Client: One asparagine on my target, at the start of a helix, is ringed by side chains from both antibody chains. The target is UPF0223 protein BCAH187_A4080 from Bacillus cereus, and the binder is an Fv.

Target: MEYQYPLDYDWSNEEMVTIVKFYEAIEKAYEKGIVREELMGLYRRFKEIVPSKAEEKKIDKEFQEVSGYSIYRAIQKAKEIEEEKLVKM

Starting design: VH: EVQLVQSGAEVKKPGASVKVSCKASGYTFTYSIAHWVRQAPGQGLEWIGYIFDPVGRITYARKFQGRVTMTADTSTSTVYMELSSLRSEDTAVYYCARMDLSGGKLYVYWGQGTLVTVSS VL: DVQVTQSPSSLSASVGDRVTITCRSSQSVIAPSGKNLLSWYLHKPGKAPQLLIYEASTRASGVPDRFSGSGSGTDFTLTISSLQPEDFATYYCQQQHKQTYTFGQGTKVEIK

Computed backbone of the complex, before any changes:
């Protein structure tokens, strides 16, 4: 990675690992593509850690600032396609 | 079979440095957090810090800030802890521990420990 | 750093006894997710520590069901419902707060 992932100081180690895997999945969606179910599974785990929509938007903004990738747009794309299909931004 | 193998025991003089290695075998950790913990003779467990490889996030206990450096070699699944300006009270067994999340369960694997003796 | 105090510092017990050990943290260990970031470890001389309980009450894989954890916020308890010969060891609680970790001072469980 050429940039620093945004990580909340209050997250546990387990939560940090989960969030980083989710960030990697968003990168894959923009770069090579990722199976819809894999992305949505990781998003569900992300939402368990970050249930607040306000906090989710804050994280999305921070991630977009460092990566150029939008979590929101990737998830919206995933919702539009069939299971088993590739999410490719 | 997951194993963490630490480098061998060391004898050091006050003021020297020691670098302990911890290599994972039988499993490749991706996005892994490694902790270092020590136990001095007659004392309890003491957390030193962690490194989150390959993300690069590192946190040290305040007591060790400025004397400890943790590094990782992702390609060999090896983490290192270097402690400088050694004192006799740094004599301890040093353990590495790595966490793994598999199937939604937390596993913590420990190295065998490395005895570091600091004597004048 | 957050301070963590265990009670008692040591105890003597017989096989079959119910044992309770308490852990008090100087600050709440509840993460934003609602999880209590408190673990219990067992440590025997010459061996690496062994995780028993994480997230206050979740038993680690392979840990017998006689071990249980409870509590929330700042006050936590490890219970061994029926002490076995292999349970004589030193027990540590460990908390996480703001990405730093602190062990309690330990509780030595000795044979009576």
């Amino acid at each position: 990675m050429e940039y620093q992932y945004p990580l909340d100081y209050d997250w546990s180690n387990e939560e940090m690992v989960t969030i980083v895997k989710f960030y990697e999945a968003i990168e894959k969606a923009y770069e090579k593509g990722i199976v819809r179910e894999e992305l949505m599974g990781l998003y569900r785990r992300f939402k368990e850690i970050v249930p607040s929509k306000a906090e989710e938007k804050k994280i999305d903004k921070e991630f977009q600032e460092v990566s150029g990738y939008s979590i929101y747009r990737a998830i919206q794309k995933a919702k539009e396609i069939e299971e088993e299909k590739l999410v490719k931004m | 079979e997951v194993q963490l193998v630490q480098s061998g025991a060391e004898v050091k003089k006050p003021g020297a440095s020691v670098k302990v290695s911890c290599k994972a075998s039988g499993y490749t950790f991706t996005y892994s957090i490694a902790h270092w913990v020590r136990q001095a003779p007659g004392q309890g467990l003491e957390w030193i810090g962690y490194i989150f490889d390959p993300v690069g996030r590192i946190t040290y206990a305040r007591k060790f800030q400025g004397r400890v450096t943790m590094t990782a070699d992702t390609s060999t699944s090896t983490v290192y802890m270097e402690l400088s300006s050694l004192r006799s009270e740094d004599t301890a067994v040093y353990y590495c521990a790595r966490m793994d999340l598999s199937g939604g369960k937390l596993y913590v694997y420990w190295g065998q420990g490395t005895l570091v003796t600091v004597s004048s | 750093d957050v301070q963590v105090t265990q009670s008692p510092s040591s105890l003597s017990a017989s096989v079959g006894d119910r044992v309770t050990i308490t852990c008090r943290s100087s600050q709440s260990v509840i993460a934003p997710s609602g999880k209590n970031l408190l673990s219990w470890y067992l440590h025997k001389p010459g061996k690496a520590p062994q995780l028993l309980i994480y997230e206050a009450s979740t038993r680690a894989s392979g840990v017998p069901d006689r071990f249980s954890g409870s509590g929330s916020g700042t006050d936590f308890t490890l219970t061994i419902s029926s002490l076995q010969p292999e349970d004589f060891a030193t027990y540590y609680c460990q908390q996480q707060h703001k990405q730093t970790y602190t062990f309690g001072q330990g509780t030595k469980v000795e044979i009576k």

Consultant: That is N13. The heavy chain (HC) covers the helix running from it to E24, while the light chain (LC) lies mainly along the preceding loop, Y9 to S12. Every structure and binding outcome here is computed, not measured. Numbering is sequential along each chain, and residues without HC or LC belong to the target. Each variant is built on and compared with the reference, the best design so far.

Client: What about HC P54R? That proline in CDR-H2 has no consistent contact with the target.

Consultant: It gives a large predicted gain and becomes the reference. The arginine forms a salt bridge with E24, and HC Y31 picks up V17 and K21. A long, positive side chain probably helps by reaching an acid that proline cannot engage.

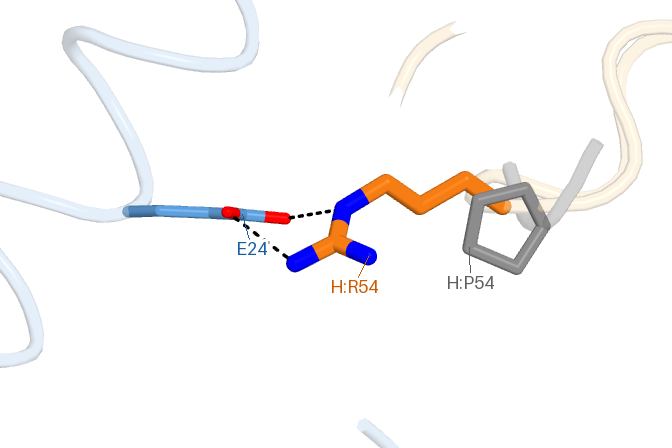
HC P54R is shown beside E24, with the old side chain in gray, the new one in orange and the target in blue. Each close-up shows one of several predicted models, with close polar atoms joined by dashes; only those that persist from model to model count as bonds in the text.

Client: And HC R57L with LC S33L? The arginine lies against L7 and Y9 and hydrogen-bonds to the L7 backbone, while the serine bonds to E15.

Consultant: Predicted binding is weaker, so neither is kept. HC L57 touches M16 instead. LC L33 meets E15, E48 and I49, bonding to E15 through its backbone. Trading polar side chains for leucines, one of them amid acids, may be the cost, but this pair cannot show which mutation is responsible.

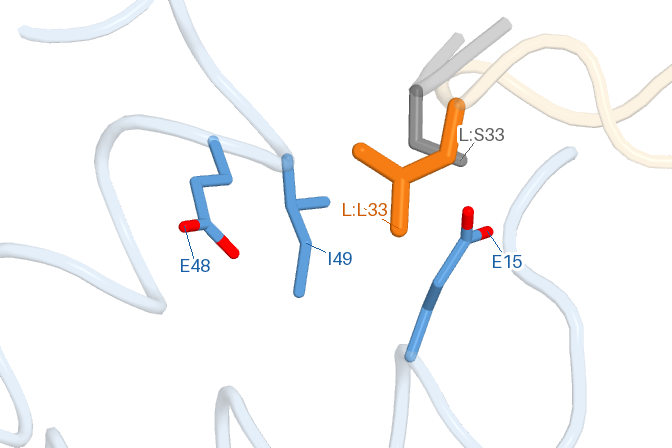
LC S33L is shown with target residues E15, E48 and I49.

Client: How does HC Y31V with LC Y54H fare? HC Y31, in CDR-H1, spans V17, V20, K21 and E24 and hydrogen-bonds to E24. LC Y54, in the framework, only grazes E14.

Consultant: Computed binding goes up, and both mutations enter the reference. The valine keeps V17, V20 and K21 but gives up E24, and the histidine still just grazes E14. HC R54 gains a hydrogen bond to Y5. That adjustment might contribute, though neither mutation can be credited alone.

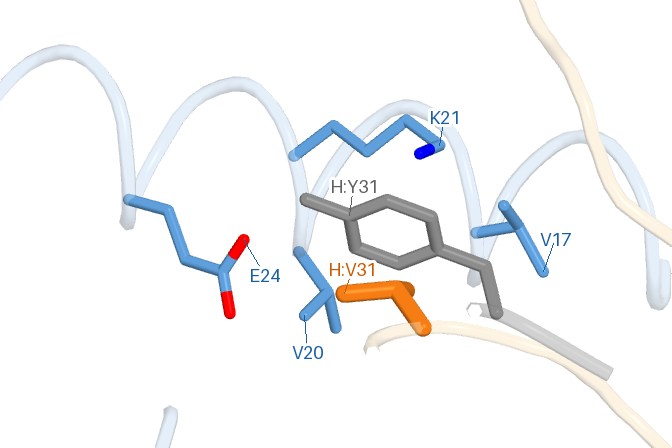
HC Y31V is shown against target residues V17, V20, K21 and E24.

Client: Consider HC Y50F/R54N, both in CDR-H2. The tyrosine rests on N13 and M16, and the arginine engages Y5 and E24.

Consultant: That is a predicted loss, and the reference stands. The phenylalanine retains only M16, and the asparagine has no lasting contact. Losing the E24 salt bridge is a plausible cause, although the missing tyrosine hydroxyl could also matter.

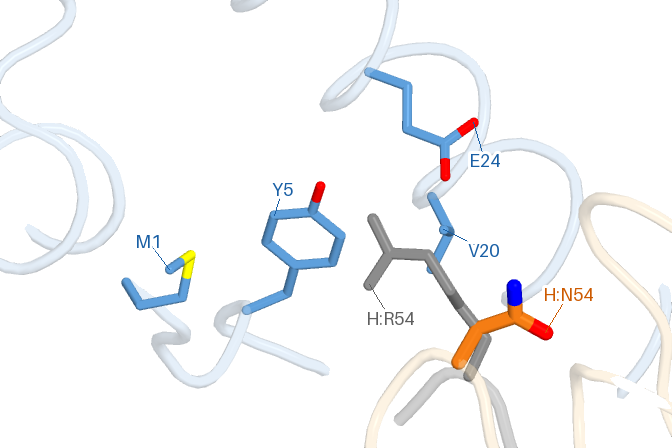
HC R54N is shown with target residues M1, Y5, V20 and E24.

Client: What happens with LC P32Y? This CDR-L1 proline sits against D10.

Consultant: Predicted binding is essentially unchanged, so the proline stays. The tyrosine reaches D10, W11 and I49, and its backbone bonds to E15. Meanwhile, HC H35 and HC M99 lose contacts with N13, and HC F52 leaves V20. Gains on one chain may be offset on the other.

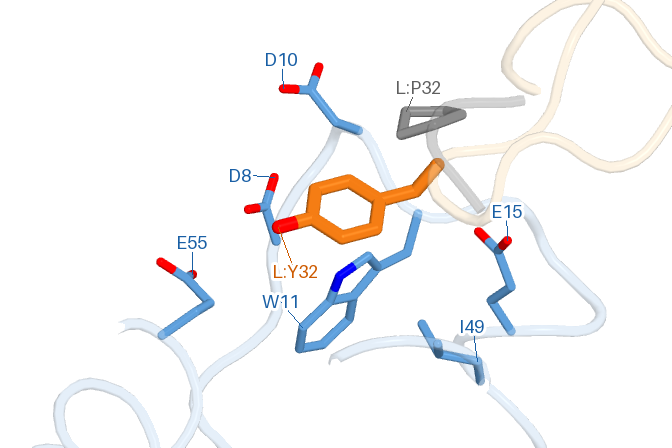
LC P32Y is shown among target residues D8, D10, W11, E15, I49 and E55.

Client: And HC I33L? The isoleucine, in CDR-H1, touches N13 and V17.

Consultant: Computed binding goes down sharply, and the mutation is dropped. Leucine touches the same residues, but HC V31 loses V17 and V20, and HC Y50 loses N13. Isoleucine branches closer to the backbone than leucine does, and that shape probably lets its neighbors settle on the helix. Similar hydrophobicity does not make side chains interchangeable.

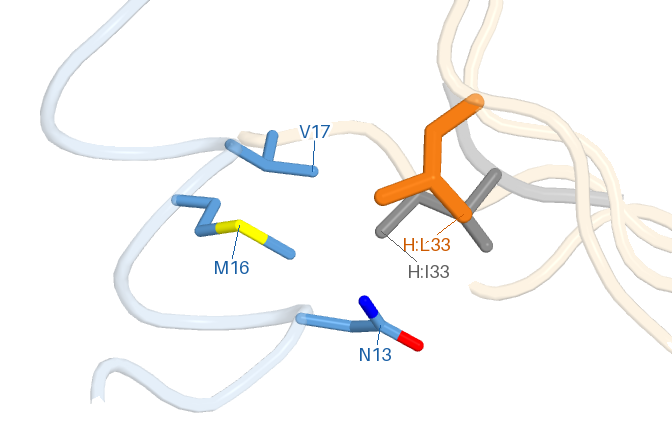
HC I33L is shown with target residues N13, M16 and V17.

Client: What does LC Q96R do? The glutamine in CDR-L3 lies against S12.

Consultant: It is expected to reduce affinity greatly, so it is not kept. The arginine hydrogen-bonds to the W11 backbone, but HC Y50 loses N13 and HC R57 loses Y9 and M16. Its length or positive charge may be hard to accommodate here, disturbing the heavy chain's fit.

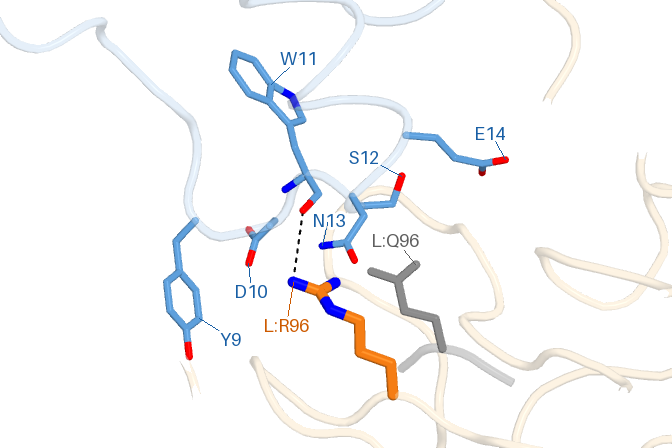
LC Q96R is shown along the target stretch from Y9 to E14.

Client: How about LC H54N, at the framework histidine that only brushes E14?

Consultant: Predicted binding is probably weaker, though the result is uncertain, and histidine stays. Asparagine gains a hydrogen bond to E14, while HC H35 and HC M99 lose contacts with N13 and HC R57 loses Y9. The new bond may not repay those losses.

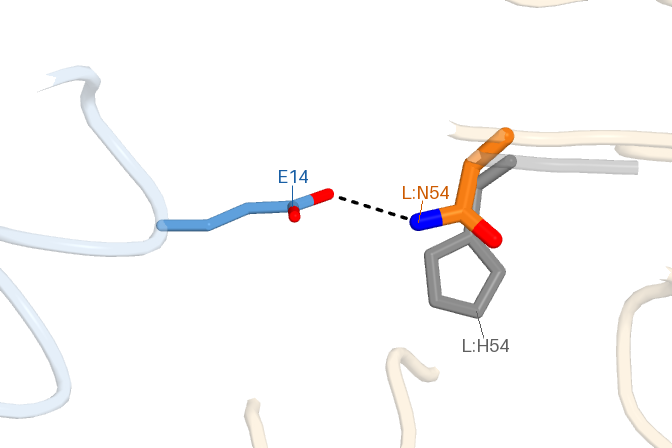
LC H54N is shown next to target residue E14.

Client: And HC R54S by itself? The arginine has its hydrogen bond to Y5 and its salt bridge with E24.

Consultant: This is a large predicted loss, and arginine is retained. Serine makes only glancing contact with M1. Elsewhere, HC D100 loses a salt bridge with K21 and HC L101 leaves E14. As a single mutation, it supports the idea that this position needs the reach and charge to pair with E24.

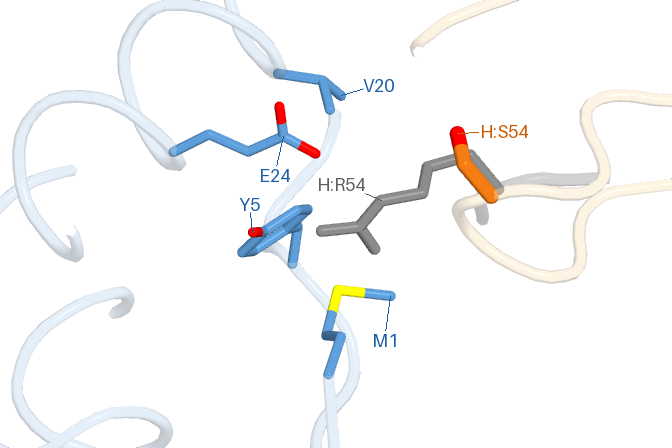
HC R54S is shown with target residues M1, Y5, V20 and E24.

Client: What about HC V31Y/G104D? The valine contacts V17, V20 and K21, and the CDR-H3 glycine scarcely reaches R45.

Consultant: The pair is predicted to boost binding and becomes the reference. The restored tyrosine covers V17, K21 and E24 and again hydrogen-bonds to E24. The aspartate still hardly meets R45, although opposite charges can attract at a distance. Either could contribute. The earlier gain with valine also came in a pair, so neither variant settles which residue is preferable at HC 31.

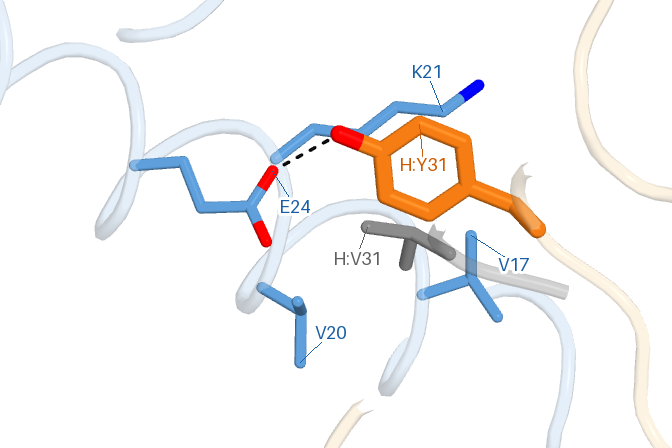
HC V31Y is shown against target residues V17, V20, K21 and E24.

Client: How does LC Q96L compare? In this reference, the glutamine touches S12 and bonds to the W11 backbone.

Consultant: Computed binding holds about level, and the reference is unchanged. Leucine keeps the S12 contact without the hydrogen bond. That bond therefore seems dispensable, which fits with arginine making it and still faring poorly.

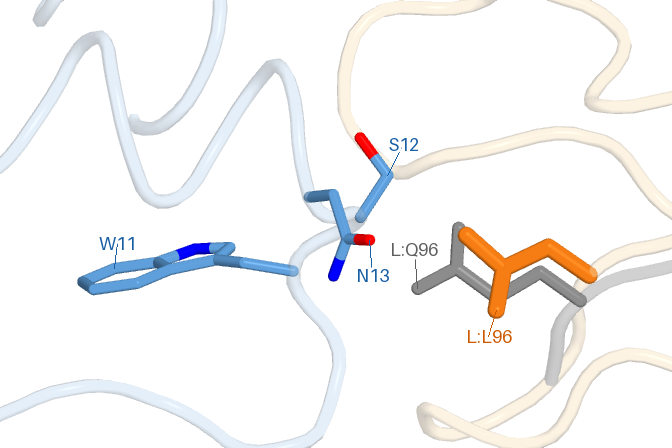
LC Q96L is shown with target residues W11, S12 and N13.

Client: And HC R57L alone? This CDR-H2 arginine now contacts L7, Y9 and M16 and bonds to the L7 backbone.

Consultant: There is no clear predicted change, so arginine stays. Leucine loses L7 but keeps Y9 and M16, suggesting that nonpolar contact does much of the job here. This casts suspicion on LC S33L in the earlier pair, though the reference was different then.

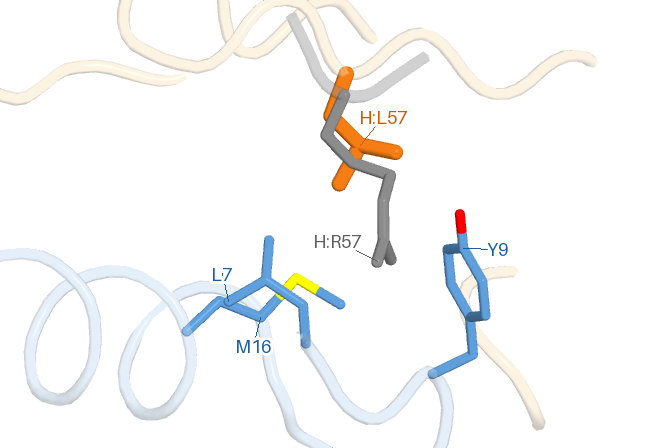
HC R57L is shown with target residues L7, Y9 and M16.

Client: What about HC I33Q/R54M? The isoleucine sits on N13 and V17, and the arginine pairs with E24.

Consultant: Predicted binding is much weaker, and both are discarded. Glutamine hydrogen-bonds to N13 but loses V17, while methionine rests on V20 and cannot form a salt bridge. Their shares cannot be separated, but each position has already been sensitive to a single mutation, so both may contribute.

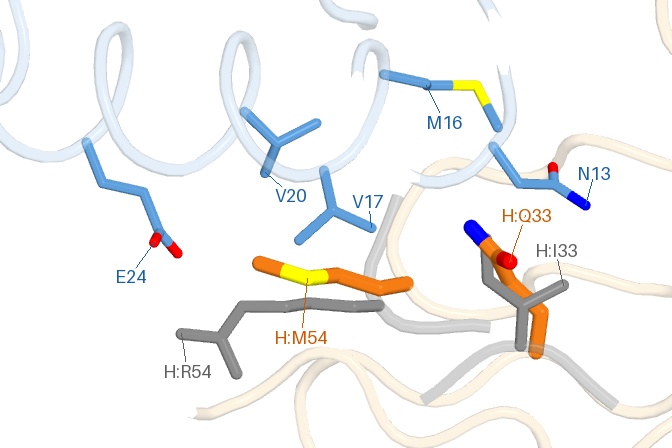
HC I33Q/R54M is shown with target residues N13, M16, V17, V20 and E24.

Client: And LC Q96E? The glutamine still lies on S12 and bonds to the W11 backbone.

Consultant: It is expected to enhance affinity slightly, and it joins the reference. Glutamate keeps S12 and bonds to the backbone of N13 instead. HC Y50 gains a hydrogen bond to N13 as HC H35 loses its own. Backbone NH groups at the start of a helix often welcome a negative charge, which could explain why glutamate is mildly favored, leucine tolerated and arginine disfavored.

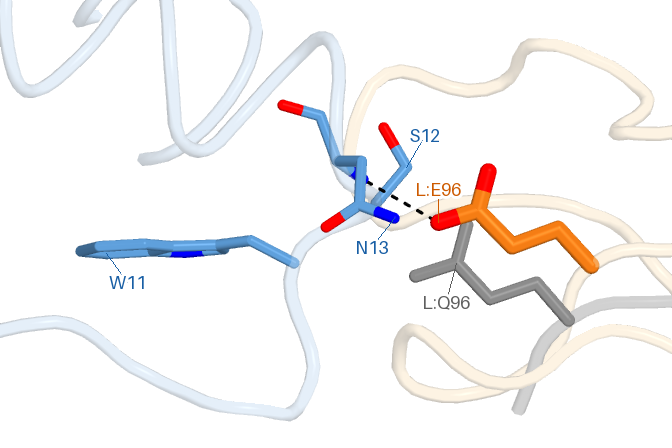
LC Q96E is shown with target residues W11, S12 and N13.

Client: What happens with HC H35T/Y50P? The CDR-H1 histidine is now only marginally in touch with N13, while the tyrosine lies against it and hydrogen-bonds to it.

Consultant: Predicted binding stays about the same, and the pair is not adopted. Threonine has no stable contact, and proline hardly reaches N13. LC E96 gains a hydrogen bond to N13 and HC F52 picks up V20, which may compensate. Neither original side chain appears essential in this background.

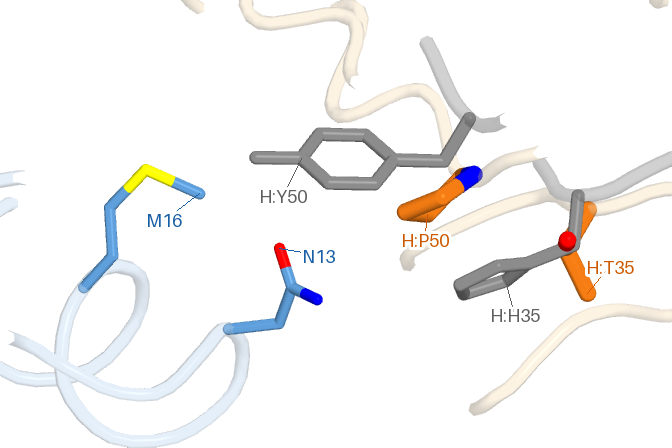
HC H35T/Y50P is shown near target residues N13 and M16.

Client: How about LC P32N/E55K? The proline contacts D10 and W11, and the CDR-L2 glutamate sits near E14, another negative charge.

Consultant: Computed binding hardly moves, so the reference stands. Asparagine bonds to E15 and the D10 backbone, and lysine forms a salt bridge with E14. However, HC I33 loses V17, HC L101 loses E14 and LC S33 loses I49. Lost packing, plus the cost of stripping water from polar groups, may cancel the new bonds.

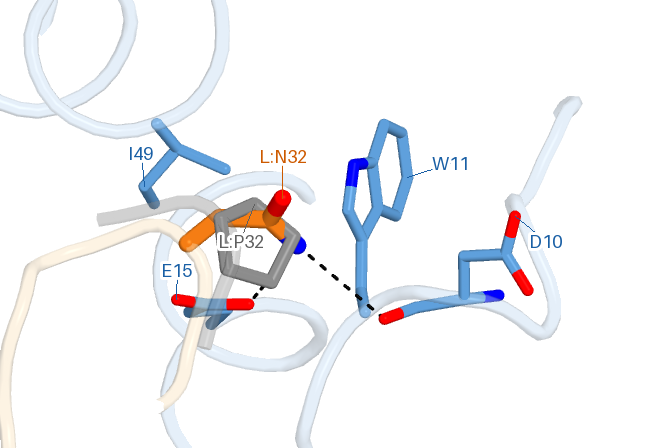
LC P32N is shown with target residues D10, W11, E15 and I49.

Client: And HC M99T with LC K98I? The CDR-H3 methionine has no persistent contact in this reference, and the CDR-L3 lysine forms a salt bridge with D10.

Consultant: The pair is predicted to diminish binding and is not kept. Threonine likewise stays clear of the target. Isoleucine leans on Y9 in place of the D10 bridge, and LC Q99 loses its bond to the D8 backbone. Removing a positive charge beside this acidic loop is a plausible cause, but an indirect effect of HC M99T is also possible.

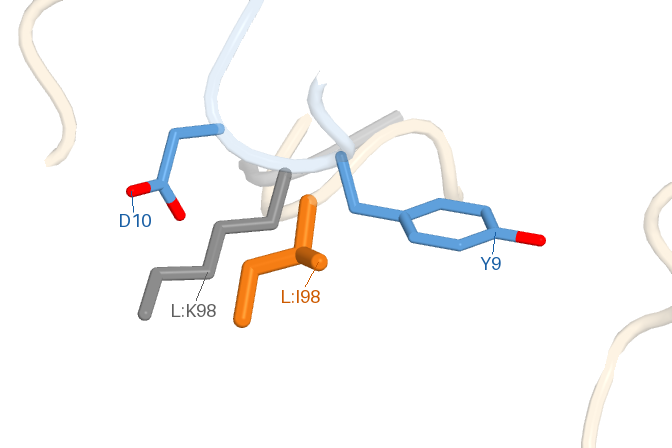
LC K98I is shown beside target residues Y9 and D10.

Client: Which design comes out best overall?

Consultant: The one carrying HC P54R/G104D and LC Y54H/Q96E, with HC 31 back at its original tyrosine. Its predicted binding is much stronger than the starting design's, and its interface is modelled with confidence.

Final design: VH: EVQLVQSGAEVKKPGASVKVSCKASGYTFTYSIAHWVRQAPGQGLEWIGYIFDRVGRITYARKFQGRVTMTADTSTSTVYMELSSLRSEDTAVYYCARMDLSGDKLYVYWGQGTLVTVSS VL: DVQVTQSPSSLSASVGDRVTITCRSSQSVIAPSGKNLLSWYLHKPGKAPQLLIHEASTRASGVPDRFSGSGSGTDFTLTISSLQPEDFATYYCQQEHKQTYTFGQGTKVEIK

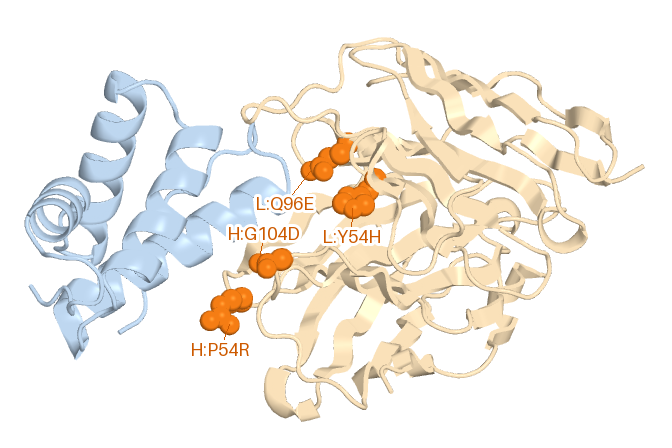
The whole final complex is shown with the target in pale blue, the binder in pale orange and the side chains that differ from the start as orange spheres.

Client: So what does this target want from a binder?

Consultant: Along the helix, the predictions most clearly favor a long, positive arginine at HC 54 to pair with E24, and isoleucine at HC 33 to fit against N13 and V17. Aromatic HC Y31 and HC F52 cover the same helix, though neither is tested alone. Where the helix begins, glutamate at LC 96 has a slight edge, and LC Y101 bonds to N13. Along the loop, LC Q99 bonds to the backbone, and a positive LC K98 beside D10 looks worth keeping. Support for that lysine, as for HC D104 and LC H54, comes only from paired mutations.

The predictions argue against short, uncharged residues at HC 54, even the modest change to leucine at HC 33, and arginine at LC 96. HC 57 and LC 32 tolerate the substitutions tried without benefiting. Above all, they favor preserving the fit on the helix, since a new contact often brings no predicted gain when existing ones slip away.